Nanobody binding to a Desulfovibrio B3/B4 tRNA-binding domain-containing protein

How can one binder suit acidic, basic and nonpolar surfaces at once? This site on the Desulfovibrio B3/B4 tRNA-binding domain-containing protein sets helical aspartates and an arginine beside a loop offering a lysine, a tyrosine and exposed backbone. Covering polar groups costs them their water, so a binder must offer something in return.

Target sequence: MSVPSFTRPIIRPDADILARVPGLCLGCLVHEVEVEPSRPDCQAYLDDELAPRLVARMEGEPLSQWPNLGPSRASCKACGKDPGRYRISSEALYRRLKQGKGLYAINSVVDANNIASLETGFSLGSYTLANLRGDITFRRGLPGETYEGIGKGGLNLENLPLLADALGPFGSPVSDSTRALVDDQTRICLTVIYGFDGAAPVEEALRTSAAAFARFCRCRPLCDPWCVQG

Starting nanobody, the first lead: EVQLVESGGGVVQPGGSLRLSCAASGFTSSNQPMYWYRQAAGIERELIATIGVRGKTNYVDSVKGRFTISRDNSENTMYLQMNSLRAEDTGLYYCARDIGYDPDPEYWGQGTLVTVSS

Structure prediction before any mutation:
């Protein structure tokens, strides 16, 4: 069988975000996927291995000291967005684990995305490529911009670092819009690691993230991972 | 329509037991974590018990060993078995769910009152 037709998406930071975040590095993965219901092995790994390890680390080392969280928070603040009020998604996942709340079982791809975010400390978004239109810009949200977040009401996007296509904003390190979410119709998935402190930690996170997808998803990479910088 | 309806509260003596129920409708409770919170008068709600998708449970220290959260997926119902009740367990008990990554629950039941008094 032939593989789906594929052209690697073009992602460009604008001049405004580059001036505010000189260490910007977006790590990008593209997979062909067969989306499954949440897998028991992924959920067992989370419950029995990953969550206990992270909770123990959080007891011994406050999240404020974790290397991949600080730069993300500082960069959102530099863009004019309060990281205490608009929490980045990786921090939100850690806080759920610390509270003993567990994670939702969404689907195989979203669950693997969340494993990768927890393993790396980076916020990751996974997007249905077929729902995106034209080239992608990474920029600050404009006054008045909003979208419906997953499981939330409208999200105020002003000053938030975000991904936008020809139809407008679709993803951010805080929460993703419902327009580009991964569901059982998704065949090609774009995953973005939101990095704010140089390429080296993102390159490591790309390897860790690719391993999580390979372990817990029916997927294959469609191109080599890459970084988008200034 | 998403609804959570708590029941089973009442007046009990110290050392007694109660079993609370939370009937869920409008969603499948088995594919997400579910929670019990309690609220004593004049105090903010406190998360006391969690049951995860795989059935893994978590409890705050003050109820560990005395309370057991469980669920019956065939009835879409969650339970809280409360044993060895103490006066400080008096309060309004809520079941809850949340959506995705939000740290605060978006859906609550009406609560069921538990009074522990001699």
């Amino acid at each position: 069988m032939s593989v789906p037709s594929f052209t690697r998406p073009i992602i460009r930071p604008d001049a405004d975000i580059l001036a505010r975040v000189p260490g910007l590095c977006l790590g990008c993965l593209v997979h062909e996927v067969e989306v499954e219901p949440s897998r028991p092995d992924c959920q067992a790994y989370l419950d029995d291995e990953l969550a206990p390890r992270l909770v123990a680390r959080m007891e011994g080392e406050p999240l404020s000291q974790w290397p991949n969280l600080g730069p993300s928070r500082a960069s959102c603040k530099a863009c004019g967005k309060d990281p205490g009020r608009y929490r980045i998604s990786s921090e939100a996942l850690y806080r759920r684990l610390k509270q003993g709340k567990g994670l939702y079982a969404i689907n195989s791809v979203v669950d693997a995305n969340n494993i990768a975010s927890l393993e790396t400390g980076f916020s990751l978004g996974s997007y249905t490529l077929a729902n995106l239109r034209g080239d992608i810009t990474f920029r600050r949200g404009l006054p008045g911009e909003t979208y419906e977040g997953i499981g939330k009401g409208g999200l105020n996007l002003e000053n938030l670092p975000l991904l936008a296509d020809a139809l407008g904003p679709f993803g951010s390190p805080v929460s993703d819009s419902t327009r580009a979410l991964v569901d059982d119709q998704t065949r090609i998935c774009l995953t973005v690691i939101y990095g704010f402190d140089g390429a080296a930690p993102v390159e490591e996170a790309l390897r860790t993230s690719a391993a999580a997808f390979a372990r817990f998803c029916r997927c294959r990479p469609l191109c080599d991972p890459w970084c988008v910088q200034g | 329509e998403v609804q959570l309806v708590e029941s089973g509260g009442g007046v009990v003596q110290p050392g007694g037991s109660l079993r609370l129920s939370c009937a869920a409708s409008g969603f499948t409770s088995s594919n997400q974590p579910m929670y019990w919170y309690r609220q004593a008068a004049g105090i903010e709600r406190e998360l006391i018990a969690t049951i995860g998708v795989r059935g893994k449970t978590n409890y705050v220290d003050s109820v560990k060993g005395r309370f057991t959260i469980s669920r019956d997926n065939s009835e879409n119902t969650m339970y809280l078995q409360m044993n060895s009740l103490r006066a400080e367990d008096t309060g309004l008990y809520y079941c809850a769910r949340d959506i995705g990554y939000d740290p605060d629950p978006e859906y609550w039941g009406q609560g069921t009152l538990v009074t522990v008094s001699s």

All structures and binding changes here are computed, not measured. Numbering runs sequentially along each chain, not by an antibody scheme, and mutations are always in the binder.

1. Tyr35Asp replaces a CDR1 ring that hydrogen-bonds to target Arg96 and rests against Lys101. Is this mutant expected to keep, gain or lose binding? Prediction: It is likely to lose binding, so the start remains the current lead. No reliable bound arrangement emerges. Although its charge suits these basic neighbours, aspartate probably lacks tyrosine's reach and packing surface.

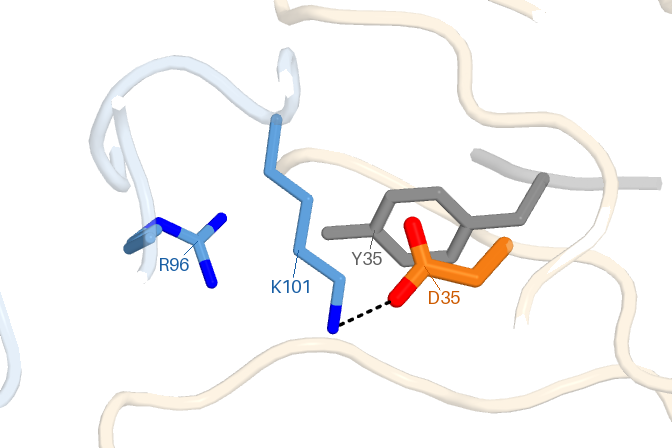
Tyr35Asp, with the old side chain gray, the new one orange, and target Arg96 and Lys101 blue. Dashes in these pictures mark polar contacts in a single prediction; only those that persist from model to model count as bonds in the text.

2. Gly100Pro changes a CDR3 glycine that grazes target Arg96 and Tyr104. Does it improve binding, or is it a liability? Prediction: Neither; it is modelled as neutral and is not kept. Proline meets target Tyr104 and binder Asp102 reaches target Lys152, but binder Thr50 and Asn58 lose their packing against target Gly100. These changes may cancel.

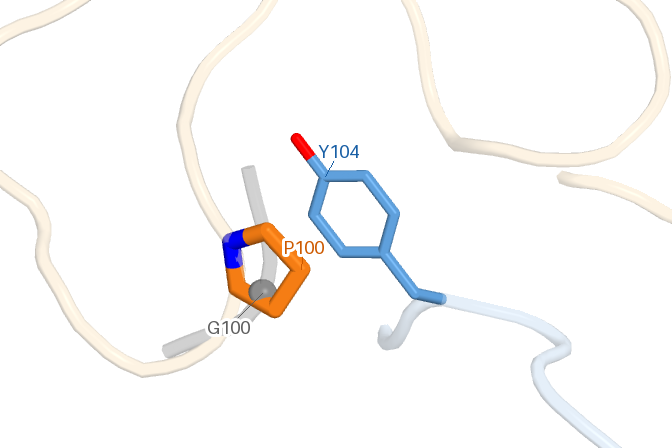
Gly100Pro beside target Tyr104.

3. Arg54Met and Gly100Val come together. In CDR2, Arg54 lies against target Gln43 and Ala44 and forms salt bridges with Asp47 and Asp48; the glycine skims target Arg96 and Tyr104. How well does this mutant bind? Prediction: Probably less well than before, and the lead stands. Its placement is uncertain. Losing the charge pairing is a plausible cause, though valine may contribute.

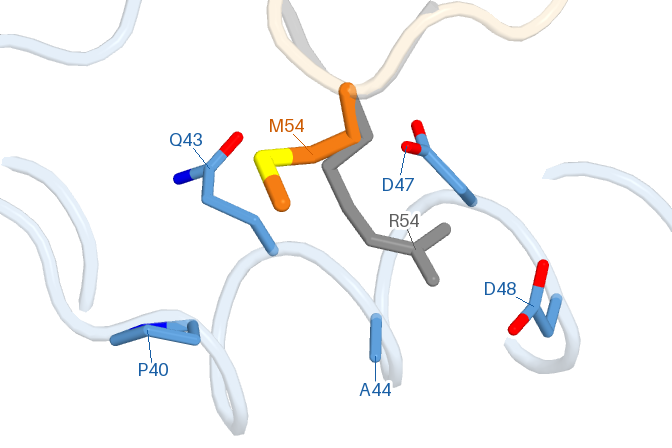
Arg54Met laid onto the earlier pose, near target Gln43, Ala44, Asp47 and Asp48.

4. Gly52Leu adds a side chain at a CDR2 position with no consistent target contact. Would it bind better or worse than the current lead? Prediction: Better, as computed, making it the new lead. Leucine lightly brushes target Asp47 and Gly100 through Gly102. Binder Asn58 gains a hydrogen bond to target Gly100's backbone, where binder Thr50 loses packing, and binder Tyr101 trades target Leu93 and Asn114 for Ile150. The benefit may come indirectly, through resettled loops.

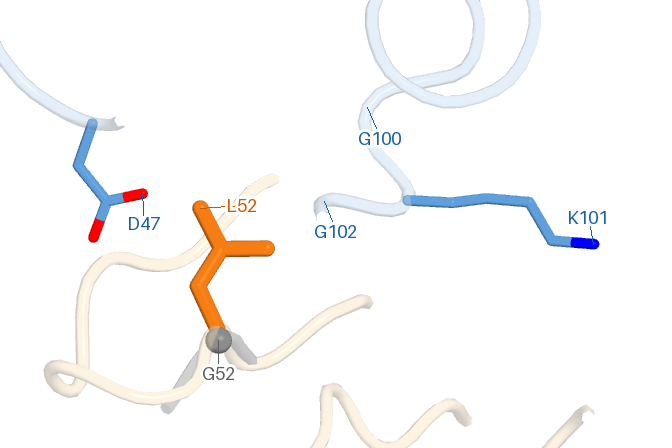
Gly52Leu with target Asp47, Gly100, Lys101 and Gly102.

5. Leu52Thr shortens that lightly touching leucine, while Asp98Gln neutralizes a CDR3 residue with salt bridges to target Arg96 and Lys101 and a backbone hydrogen bond to Tyr104. How does binding compare with the current lead's? Prediction: It is expected to be far weaker, and neither mutation stays. No dependable complex shows why; lost nonpolar bulk and lost charge could both matter.

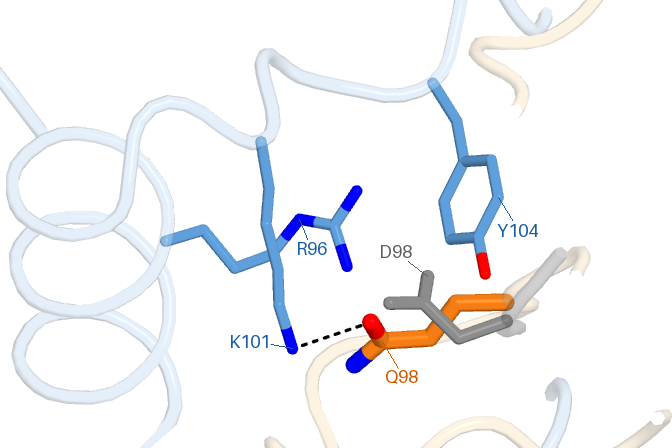
Asp98Gln with target Arg96, Lys101 and Tyr104.

6. Leu52Gly removes the leucine and its glancing contacts, and Asn58Tyr replaces CDR2's hydrogen-bond partner for the backbone of target Gly100. Should this mutant keep, gain or lose binding? Prediction: A loss is likely, so the lead is unchanged. Its contacts cannot be assigned. Undoing Gly52Leu could explain the result alone, leaving tyrosine's effect unknown.

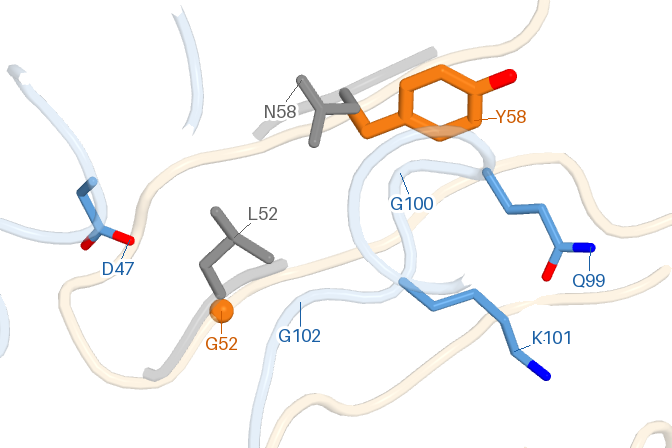
Asn58Tyr and Leu52Gly near target Asp47 and Gln99 through Gly102.

7. Tyr35Glu and Asp98Gln alter two residues that both engage target Arg96 and Lys101. Is the pair an improvement or a liability? Prediction: It is a modelled liability and is set aside. The binder finds no convincing position. Relocating the negative charge apparently cannot make up for the ring and aspartate together.

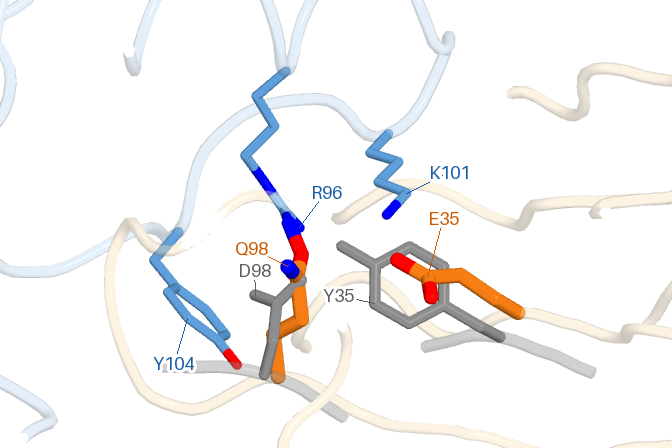
Asp98Gln and Tyr35Glu with target Arg96, Lys101 and Tyr104.

8. Ile99Arg and Tyr101Trp enlarge two CDR3 residues. Ile99 touches target Gly151 and bonds through its backbone to Tyr104, while binder Tyr101 leans on target Ile150. How well does the nanobody bind afterwards? Prediction: Probably far less well, so both are dropped. The bound geometry is unresolved, but added bulk or charge may fit poorly here.

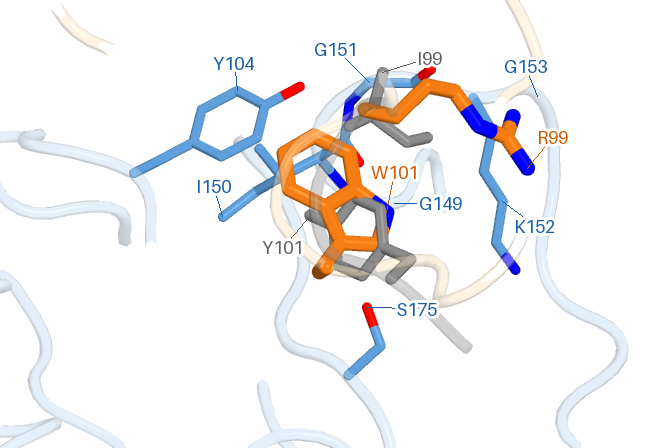
Tyr101Trp and Ile99Arg overlaid on the earlier pose, near target Tyr104, Ile150 and Gly151.

9. Thr50Tyr enlarges a CDR2 residue resting on target Lys101, and Leu52Ala trims the leucine skimming the same loop. Would binding be better or worse than the current lead's? Prediction: Far worse, by computation, and the lead holds. Without a trustworthy structure, crowding by tyrosine and loss of leucine's bulk both remain possible causes.

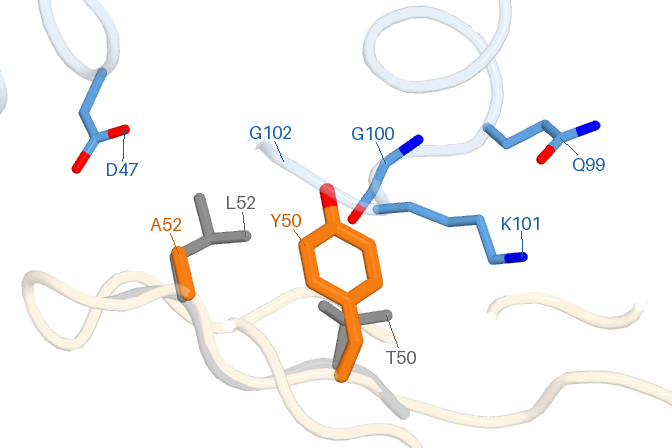
Thr50Tyr and Leu52Ala superimposed on the earlier pose, near target Gly100, Lys101 and Gly102.

10. Pro33Phe replaces a CDR1 proline lying along target Lys101 through Tyr104, and Val53Pro replaces a CDR2 valine touching target Ala105. How does this mutant compare with the current lead? Prediction: It is expected to bind much more weakly and is discarded. No clear docking emerges. Phenylalanine may be too large, or the new proline may distort CDR2.

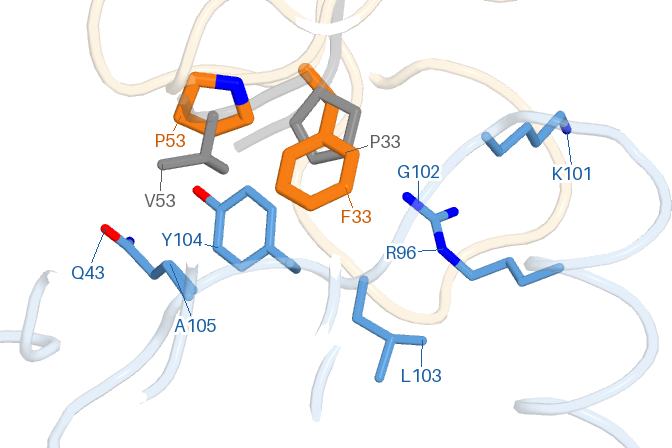
Pro33Phe and Val53Pro with target Lys101 through Ala105.

11. Asp98Pro removes the aspartate that pairs with target Arg96 and Lys101 and bonds to Tyr104, while Gly100Pro replaces the glycine grazing target Arg96 and Tyr104. Is binding expected to hold, rise or fall? Prediction: A large gain is likely, and this becomes the current lead. Pro98 sits against target Tyr104, and Pro100 against target Ile106 and Ile150. Binder Tyr37 gains a hydrogen bond to target Lys101, and binder Tyr101 reaches target Ile106 and Val182, although binder Lys56 loses its bond to target Asp47. A stiffer, better-packed CDR3 may outweigh the salt bridges. Gly100Pro alone is neutral in the starting design, which points to Pro98 or the combination.

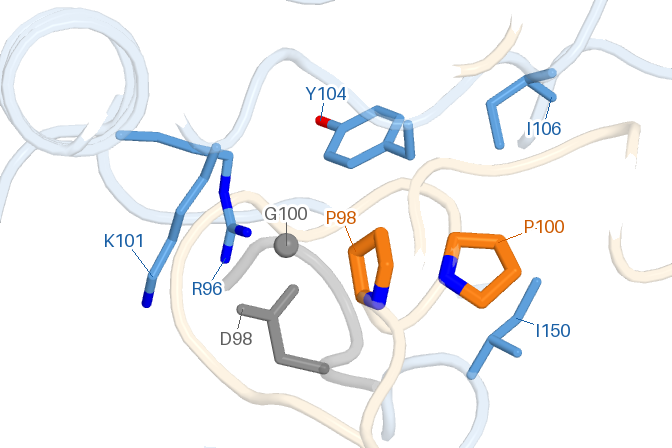
Asp98Pro and Gly100Pro with target Arg96, Lys101, Tyr104, Ile106 and Ile150.

12. Pro33Met changes the proline now touching target Leu103 and Tyr104, and Arg54Phe changes the arginine contacting target Gln43, Ala44 and Asp48. Do they help or hinder binding? Prediction: They are a large computed liability and are not retained. Methionine adds target Gly102, while phenylalanine lies against target Arg39, Pro40 and Gln43. The lost Arg54 salt bridge may matter despite a new one from binder Lys56, as may lost CDR3 contacts or proline's rigidity.

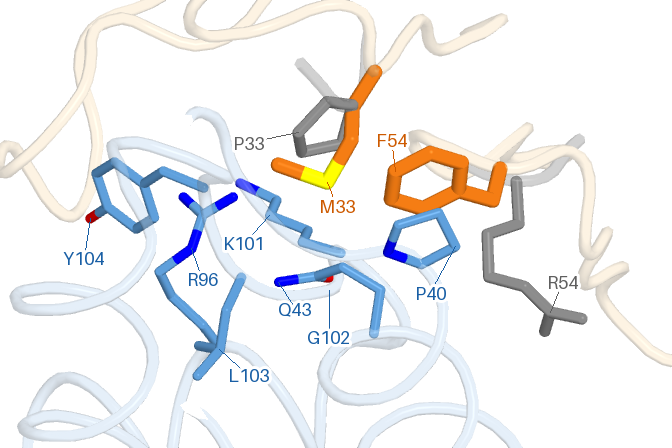
Arg54Phe and Pro33Met near target Pro40, Gln43 and Gly102 through Tyr104.

13. Ser29Phe and Gln32Ser both alter CDR1. Ser29 has no lasting contact, whereas Gln32 touches target Tyr104 and hydrogen-bonds to Ala105's backbone. How well does this mutant bind? Prediction: Probably better than before, and both mutations carry forward. Phe29 makes no stable contact either, and Ser32 still meets target Tyr104. Binder Asn31 gains packing against that tyrosine, which binder Pro33 loses, and hydrogen-bonds to target Ala105's backbone. CDR1 may settle more favorably, though neither mutation can be credited alone.

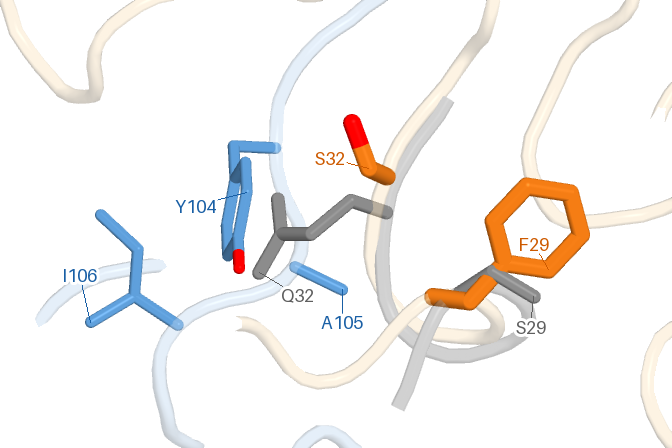
Gln32Ser and Ser29Phe with target Tyr104, Ala105 and Ile106.

14. Phe27Trp enlarges a CDR1 ring that just reaches target Tyr104, and Pro33Met replaces the proline against target Leu103. Would this bind better or worse than the current lead? Prediction: Far worse, as modelled, so the lead stays. Trp27 has no persistent contact. Met33 spreads across target Gly102 through Tyr104, but binder Asn31 loses its hold on target Tyr104 and Ala105, plausibly a poor exchange.

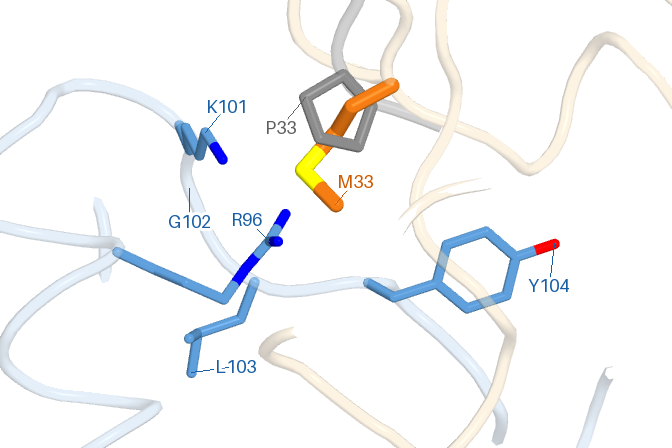
Pro33Met beside target Gly102, Leu103 and Tyr104.

15. Pro33Trp alone replaces that proline resting on target Leu103. How does its binding compare with the current lead's? Prediction: It is expected to be far weaker, and proline stays. No credible complex emerges. As with phenylalanine and methionine here, a larger side chain may crowd the target loop while giving up proline's backbone restraint.

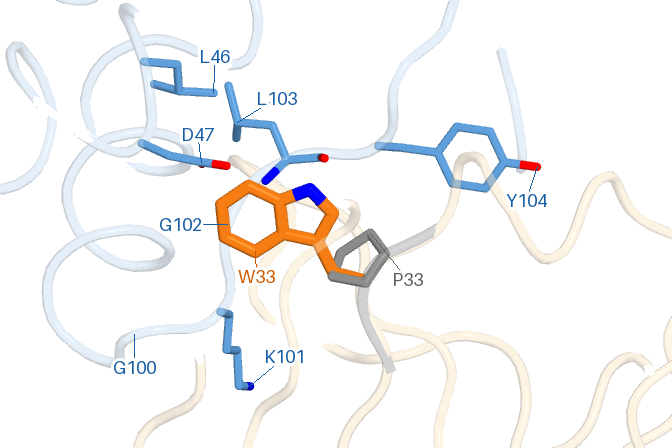
Pro33Trp laid onto the earlier pose, near target Leu46, Asp47 and Gly100 through Tyr104.

The best design overall is mutant 13, carrying Ser29Phe, Gln32Ser, Gly52Leu, Asp98Pro and Gly100Pro. It is predicted to bind far better than the start, through a confidently modelled interface.

Final sequence: EVQLVESGGGVVQPGGSLRLSCAASGFTFSNSPMYWYRQAAGIERELIATILVRGKTNYVDSVKGRFTISRDNSENTMYLQMNSLRAEDTGLYYCARPIPYDPDPEYWGQGTLVTVSS

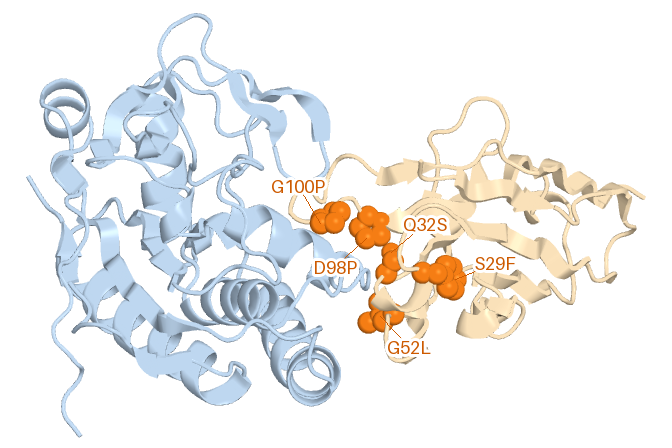
The final complex, with the target pale blue, the binder pale orange and side chains that differ from the start as orange spheres.

What does this target want? The predictions favor a close fit around its loop from Gly100 to Ile106. Binder Asn31, Thr50 and Asn58 supply small polar groups for that backbone, while binder Tyr35, Tyr37, Leu47, Leu52 and Glu106 surround target Lys101 with hydrogen bonds, nonpolar surface and opposite charge. In CDR3, rigid Pro98 and Pro100 and aromatic Tyr101 cover target Tyr104, Ile106 and Ile150. Binder Arg54 offers positive charge to target Asp47 and Asp48, and binder Asp104 pairs with target Arg87.

In the binder, the predictions favor compact proline over bulk at 33, tyrosine over acids at 35, and leucine over smaller residues at 52. Less certainly, since the evidence comes from paired mutations, they favor serine at 32 with phenylalanine at 29, and discourage neutralizing 54, glutamine at 98, and enlarging 50, 99 or 101.